# Reading a nanobody interface on an MbtH family protein

The target is an MbtH family protein from Streptomyces triticirhizae; the sequence shown may be just one domain of it. The binding site lies mainly on β-strands and adjoining loops, mixing aromatic and charged side chains.

Target: MDSITAYARYDADWHIFVHEGDRSLGYCAGHPEEEFDPEDGTAALREGGWEVTGPWVEVPADAPDAEEGQWAAPVVRIAPETETVL

Starting nanobody: QVQLQESGGGLVQPGGSLRLSCTASESIDKFNAMGWYRQISGKERELVARIISSGGYIDYSDSVKGRFTITRDNTKNTVYLQMNSLKRGDTAVYYCNAIDDEGGKFRGIWGQGTQVTVSS

Here is the predicted structure of the unmutated complex.
């Protein structure tokens, strides 16, 4: 229940995968600029229904999860607000 | 392992239309996204249109909105780009792209590209 992580990788634009362990929970596409921008990553995740809850950190090239992404941040699913039926 | 084959490029006059096709060597159901990028000579590869499988979102670059339409046919493992009202600025190599997240491993898959030339 606890550890949901967003991983970002650049390939012509940023691609962000949301994982819980080895489960893929979501995908968001990000900014085309090659330099990673944490604010743009956070905005893309929010549009995809995810709230970033901690800092974006660069994943070292020799880390166990380096093939999952170049940047990582903890996230939670945005709780659905109670909505009036239209 | 997965291969993408583009087709449909060519020479067309301004105001004309073309339809690009991209056929995958296996089911496209598994991809998180498929789409089209283009590389205008002397520039970086840029997004044209993308279908995101989760939720069925479609992204278009501002420069092609209203003129280009991306569609998907899962039974043929094919994604299409209908390009209408073509302009000289649309001249580029168009690349098919698919995004795969097998086993947590992030992977981008690219086709070889197909040339579109808009010229009178």
């Amino acid at each position: 229940m606890d550890s949901i992580t967003a991983y970002a990788r650049y390939d012509a634009d940023w691609h962000i995968f949301v994982h819980e362990g080895d489960r893929s929970l979501g995908y968001c596409a990000g900014h085309p600029e090659e330099e990673f921008d944490p604010e743009d990553g956070t905005a893309a995740l929010r549009e995809g229904g995810w709230e970033v809850t901690g800092p974006w950190v660069e994943v070292p090239a020799d880390a166990p999860d380096a093939e999952e992404g170049q940047w990582a941040a903890p996230v939670v699913r945005i709780a659905p607000e109670t909505e009036t039926v239209l | 392992q997965v291969q993408l084959q583009e087709s449909g490029g060519g020479l067309v006059q301004p105001g004309g239309s073309l339809r690009l096709s991209c056929t995958a060597s296996e089911s496209i159901d598994k991809f998180n996204a498929m789409g089209w990028y283009r590389q205008i000579s002397g520039k970086e590869r840029e997004l044209v249109a993308r279908i995101i499988s989760s939720g069925g979102y479609i992204d278009y670059s501002d420069s092609v909105k209203g003129r280009f339409t991306i569609t998907r046919d899962n039974t043929k493992n094919t994604v299409y780009l209908q390009m209408n009202s073509l302009k000289r600025g649309d001249t580029a190599v168009y690349y098919c792209n698919a995004i795969d997240d097998e086993g947590g491993k992030f992977r981008g898959i690219w086709g070889q590209g197909t040339q579109v030339t808009v010229s009178s």

Numbering is sequential along each chain rather than following an antibody scheme. All structures and binding changes here are computed, and none is confirmed by measurement. Each step swaps binder residues in the current lead, the best design so far, and is compared with it.

## 1. Ser54Leu + Ile99Val + Lys105Arg

What do one CDR2 swap and two conservative CDR3 swaps do?

Result: Predicted affinity rises, and all three carry forward. Leu54 grazes target Leu25 and Gly26, where serine had no steady contact. The smaller Val99 still packs against target His15, Phe17 and Tyr27. Arg105 gives up lysine's salt bridge to target Glu67 and rests against Asp65. No single swap can take the credit.

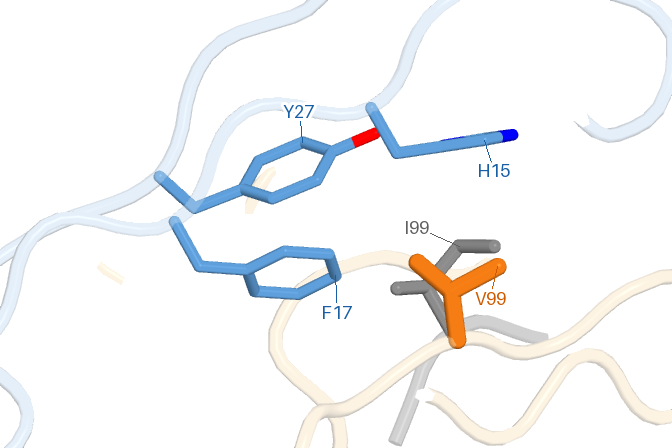
Ile99Val beside target His15, Phe17 and Tyr27, with the old side chain gray, the new one orange and target residues blue. Only one of the repeated predictions is pictured each time, with dashes for its possible hydrogen bonds; the discussion ignores those that don't recur across predictions.

## 2. Asp101Ser + Phe106Trp

How does CDR3 take a lost charge and a larger ring?

Result: The ranking is about the same, so the current lead stays. Ser101 keeps aspartate's packing and its hydrogen bond to target His19, suggesting the charge is dispensable. Trp106, like phenylalanine, lies against target Arg9, His15 and Phe17, but trades the Asp11 contact for a backbone hydrogen bond with Glu67.

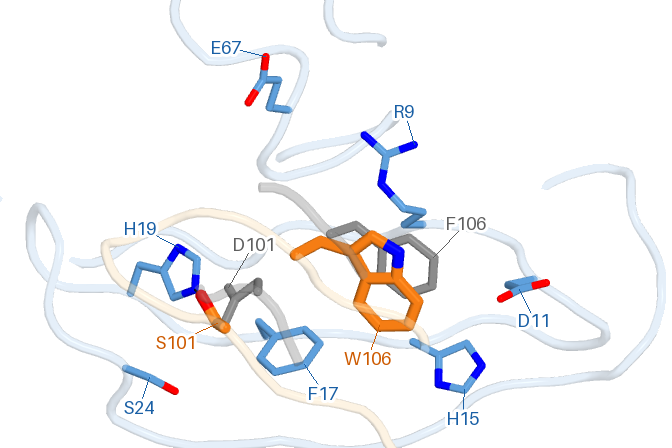
Phe106Trp and Asp101Ser with target Arg9, Asp11, His15, Phe17, His19 and Glu67.

## 3. Arg50Leu + Phe106Tyr + Gly108Ser

What follows from a leucine in CDR2 and two new hydroxyls in CDR3?

Result: The variant ranks far worse and is dropped. It has no reliable modelled pose to inspect. Leucine cannot reproduce Arg50's salt bridge to target Asp13, a plausible cause, though the other swaps may contribute.

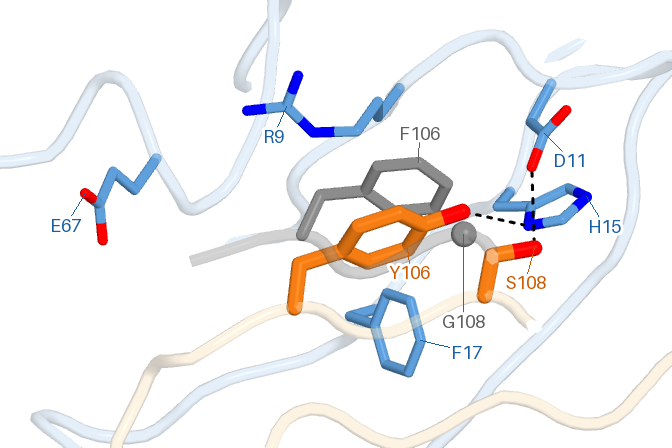
Phe106Tyr and Gly108Ser near target Arg9, Asp11, His15 and Phe17.

## 4. Asn32Phe + Arg50Trp + Asn97Asp

How do two aromatics and an acid fare, one in each CDR?

Result: Predicted affinity falls sharply, so none is kept. The placement is uncertain. Asn32 had packed against target Phe17 and Tyr27, while Asn97 had no steady contact. Losing the Arg50 salt bridge is again a suspect, and again is not isolated.

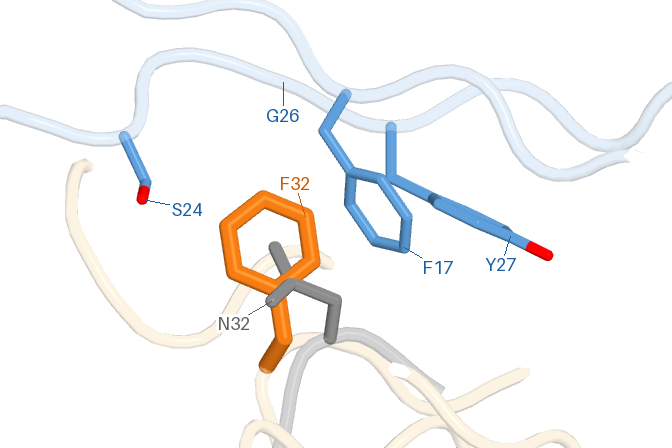
Asn32Phe near target Phe17, Ser24, Gly26 and Tyr27.

## 5. Asn32Glu + Asp101Tyr

What if CDR1 gains an acid while CDR3 exchanges one for a ring?

Result: This pair ranks better and joins the current lead. Glu32 retains the packing on target Phe17 and Tyr27 and adds a hydrogen bond to Ser24. Tyr101 loses aspartate's hydrogen bond to target His19 but still packs there and on Phe17. It also reaches Tyr7 and hydrogen-bonds to Gln70. A ring with a polar tip plausibly suits this aromatic and polar patch. Binder Arg50 now packs against target Tyr27 too.

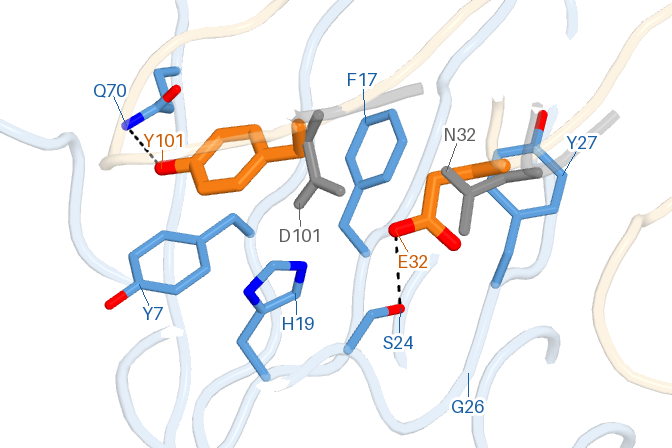
Asp101Tyr and Asn32Glu with target Tyr7, Phe17, His19, Ser24, Tyr27 and Gln70.

## 6. Asp100Arg + Gly108Ser

What comes of a charge reversal and an added hydroxyl in CDR3?

Result: Predicted affinity rises, and both swaps are adopted. Gly108 only brushed target Asp11, whereas serine packs against it and forms a hydrogen bond. Arg100, like aspartate, hardly meets target Phe17, though its charge may suit this acidic protein. Binder Glu32 gains a hydrogen bond to target His19. Serine offers the more visible explanation, but its share is unknown.

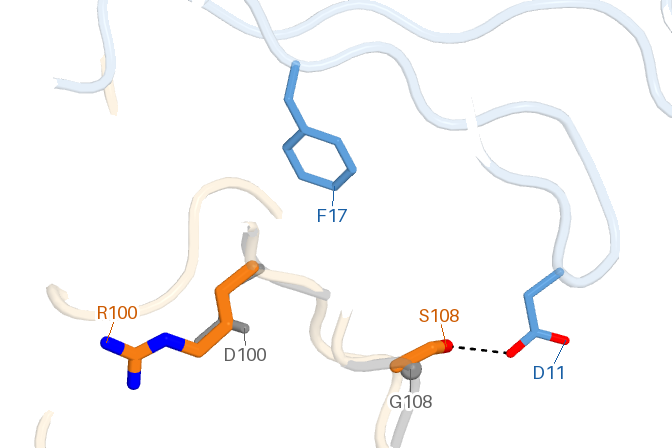
Gly108Ser and Asp100Arg with target Asp11 and Phe17.

## 7. Ser53Ile + Gly56Asp + Gly103Asn

How do larger side chains fare at three small loop positions?

Result: The design ranks far worse and is set aside. Binder positions 53 and 56 have no steady target contact before or after, and 103 still just skims target Asp22. The losses lie elsewhere: binder Glu32, Arg50 and Val99 stop packing on target Ser24, Tyr27 and His15, respectively.

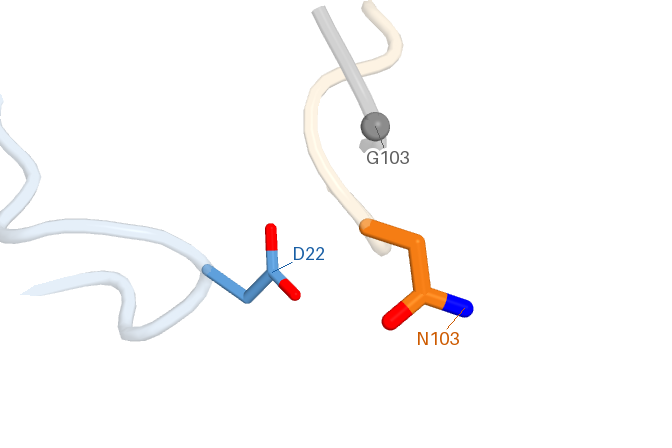
Gly103Asn near target Asp22.

## 8. Gly56Asp + Gly103Asn

What do these two swaps do without Ser53Ile?

Result: Predicted affinity again falls steeply, and the current lead stands. Neither new residue holds a target contact. Binder Glu32 loses its hydrogen bond to target His19, and Leu54 and Val99 lose packing. Glycine permits unusual backbone angles, so one or both loops may depend on it.

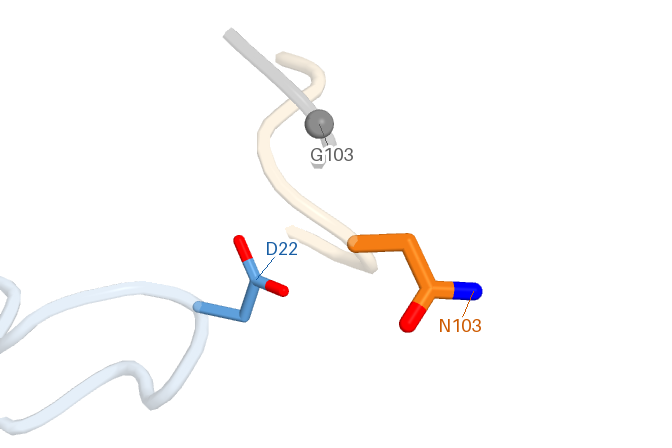
Gly103Asn alongside target Asp22.

## 9. Ser53Ile + Ile58Thr

What happens when CDR2 gains one isoleucine and loses another?

Result: It ranks far worse, and both are discarded. Neither position steadily touches the target in either design, yet the pose moves. Binder Glu32 and Ala33 leave target Tyr27, while framework Tyr37 and Leu47 pick up target Asp11 and Ala12. Local contacts do not explain the shift.

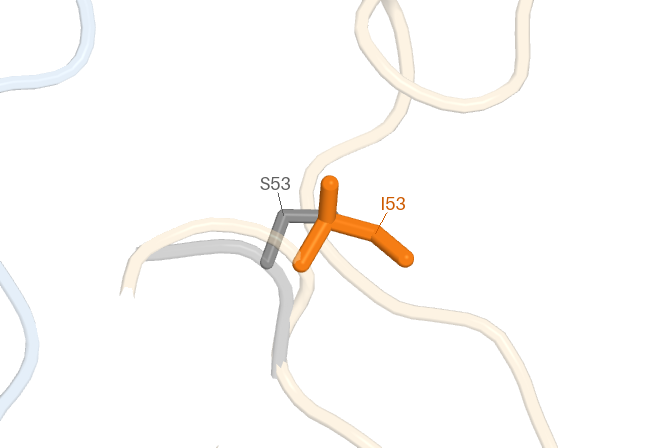
Ser53Ile, with the old binder laid onto the new pose and no target residue close enough to draw.

## 10. Asp29Leu + Tyr57Arg + Ile58Thr

How does Ile58Thr fare with different partners in CDR1 and CDR2?

Result: Predicted affinity holds about level, and nothing carries forward. Arg57 hydrogen-bonds to the backbone of target Tyr27, where tyrosine had no steady contact, but binder Glu32 stops packing on Tyr27. These changes may cancel. Positions 29 and 58 stay off the interface. Thr58 is tolerated here, which casts suspicion on Ser53Ile in step 9.

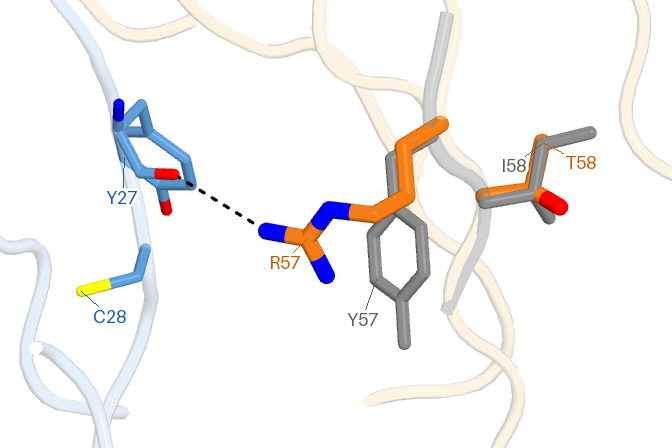
Tyr57Arg and Ile58Thr with target Tyr27 and Cys28.

## 11. Gly55Asn + Ile58Thr + Glu102Val

What is the effect of two polar CDR2 swaps and a valine in CDR3?

Result: Predicted affinity falls a long way, leaving the current lead in place. None of these positions makes steady target contact before or after. Still, the binder shifts, Val99 leaves target His15, and Tyr101 loses target Gln70. Altered loop shape is a possible cause.

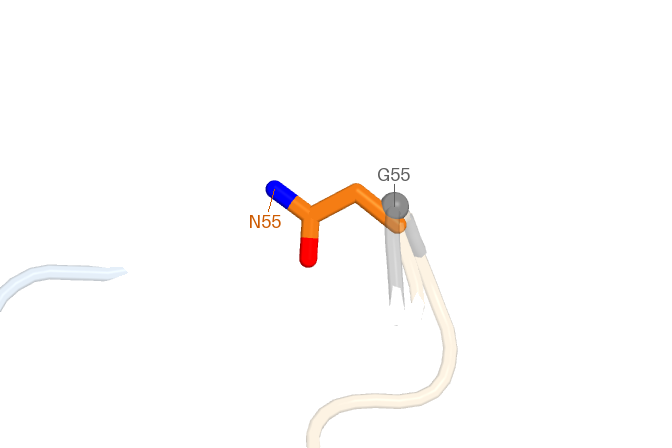
Gly55Asn, with the old binder laid onto the new pose and no target residue in drawing range.

## 12. Lys30Ser + Glu102Val

What if a charge is removed from both CDR1 and CDR3?

Result: The pair ranks far worse and is not retained. Both positions remain off the interface, but the binder repositions, pulling Glu32 and Ala33 from target Tyr27. Glu102Val is shared with step 11, so glutamate may support CDR3 indirectly, though that swap is never tested alone.

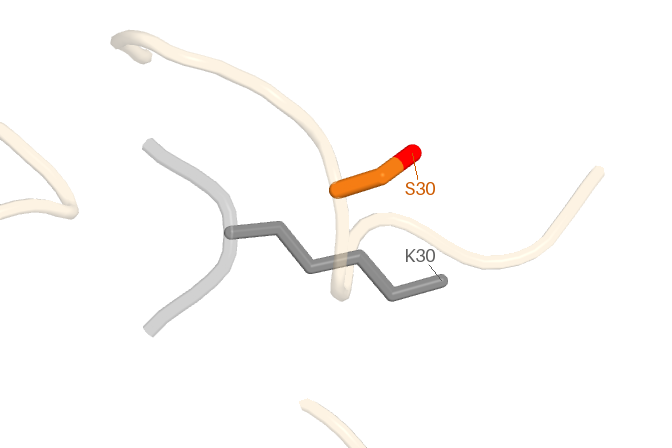
Lys30Ser, with no target residue near enough to show.

## 13. Leu54Met + Asn97Glu

How do a flexible CDR2 side chain and a CDR3 acid perform?

Result: A large fall in predicted affinity rules them out. No dependable pose emerges. Leu54 had packed against target Leu25, and Asn97 lightly touched His15. As in step 4, an acid at 97 may be unwelcome facing an acidic target.

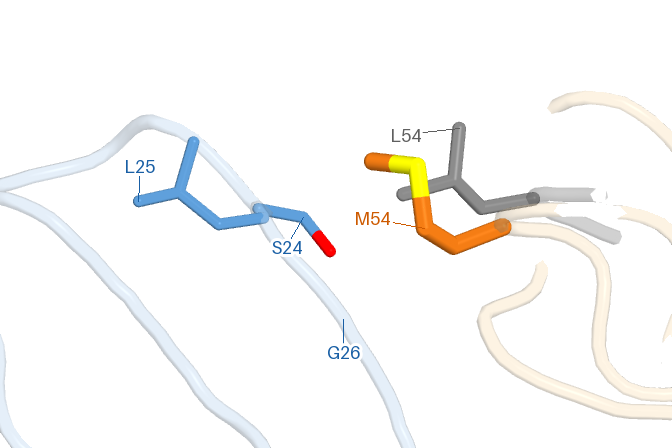
Leu54Met laid onto the earlier pose, near target Ser24, Leu25 and Gly26.

## 14. Ile52Met + Phe106Glu

What do methionine in CDR2 and glutamate in CDR3 bring?

Result: They rank far worse and are left behind. The model cannot place the binder with confidence. Ile52 had packed on target Tyr27, and Phe106 on Arg9, Asp11, His15 and Phe17. Glutamate lacks that broad ring and may repel Asp11.

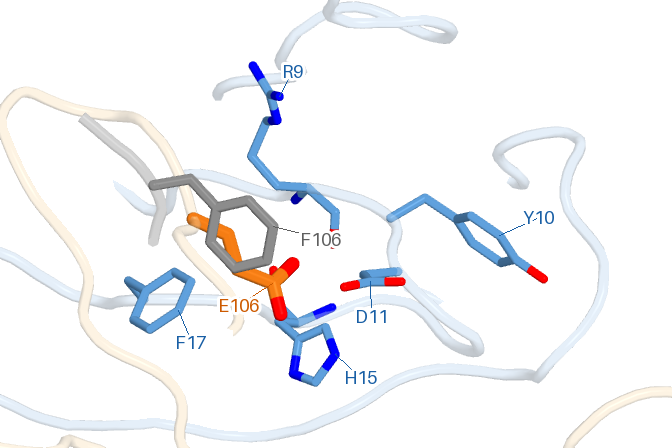
Phe106Glu laid onto the earlier pose, near target Arg9, Asp11, His15 and Phe17.

## 15. Gly104Asn + Phe106Gln

How does CDR3 respond to two neutral amides?

Result: Predicted affinity falls heavily, and the current lead is unchanged. The pose is again unresolved. Glutamine is uncharged, so losing the ring at 106 may matter in itself. However, Gly104, which grazed target Asp62, could also be needed for loop shape.

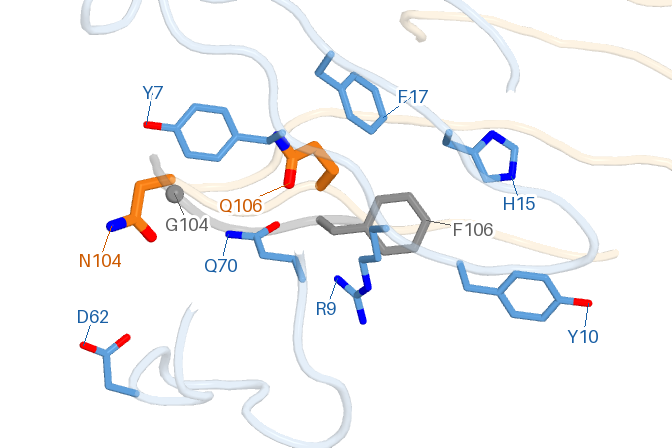
Phe106Gln and Gly104Asn near target Arg9, His15, Phe17 and Asp62.

## 16. Ala33Thr + Arg105Phe

What do a branched CDR1 residue and another CDR3 ring change?

Result: The variant ranks far worse and is passed over. Ala33 sat against target Tyr27; in a shifted pose, Thr33 meets Phe17 instead. Phe105 packs on target Ala63, which arginine only brushed, but binder Glu32 loses target Ser24 and Tyr27. Threonine may be too bulky here.

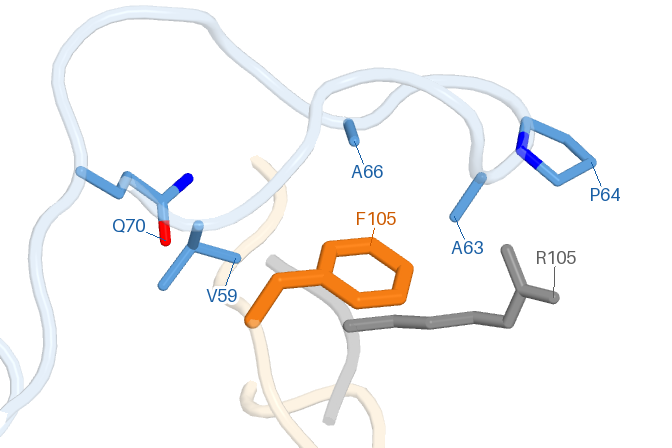
Arg105Phe, with the old binder laid onto the new pose, near target Val59, Ala63, Pro64, Ala66 and Gln70.

## What this target wants from a binder

The best design comes from step 6. It ranks far better than the start, has a confidently predicted interface, and carries Asn32Glu + Ser54Leu + Ile99Val + Asp100Arg + Asp101Tyr + Lys105Arg + Gly108Ser.

Final nanobody: QVQLQESGGGLVQPGGSLRLSCTASESIDKFEAMGWYRQISGKERELVARIISLGGYIDYSDSVKGRFTITRDNTKNTVYLQMNSLKRGDTAVYYCNAVRYEGGRFRSIWGQGTQVTVSS

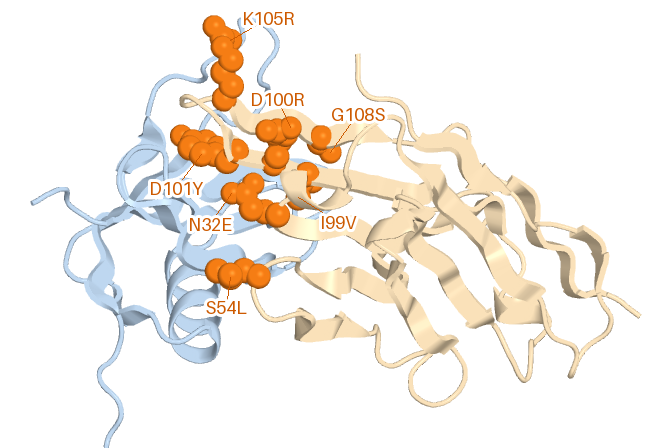
The final complex, target pale blue and binder pale orange, with side chains that differ from the start as orange spheres.

The predictions favor nonpolar cover for target His15, Phe17 and Tyr27, supplied by binder Ala33, Ile52, Val99 and an aromatic ring at 106. Binder Leu54 extends this packing to target Leu25, and Tyr101 reaches Tyr7 and Gln70.

Around that core, they favor matched polar partners. Binder Glu32 bonds to target His19 and Ser24, Arg50 and Tyr37 to Asp13, and Ser108 and Trp110 to Asp11.

They argue against replacing Arg50, putting nonaromatic polar residues at 106 or acids at 97, and enlarging Ala33, although each warning rests on combined swaps. Treat Ser53, Glu102 and the loop glycines cautiously too, since residues with little target contact may hold the binding loops in shape.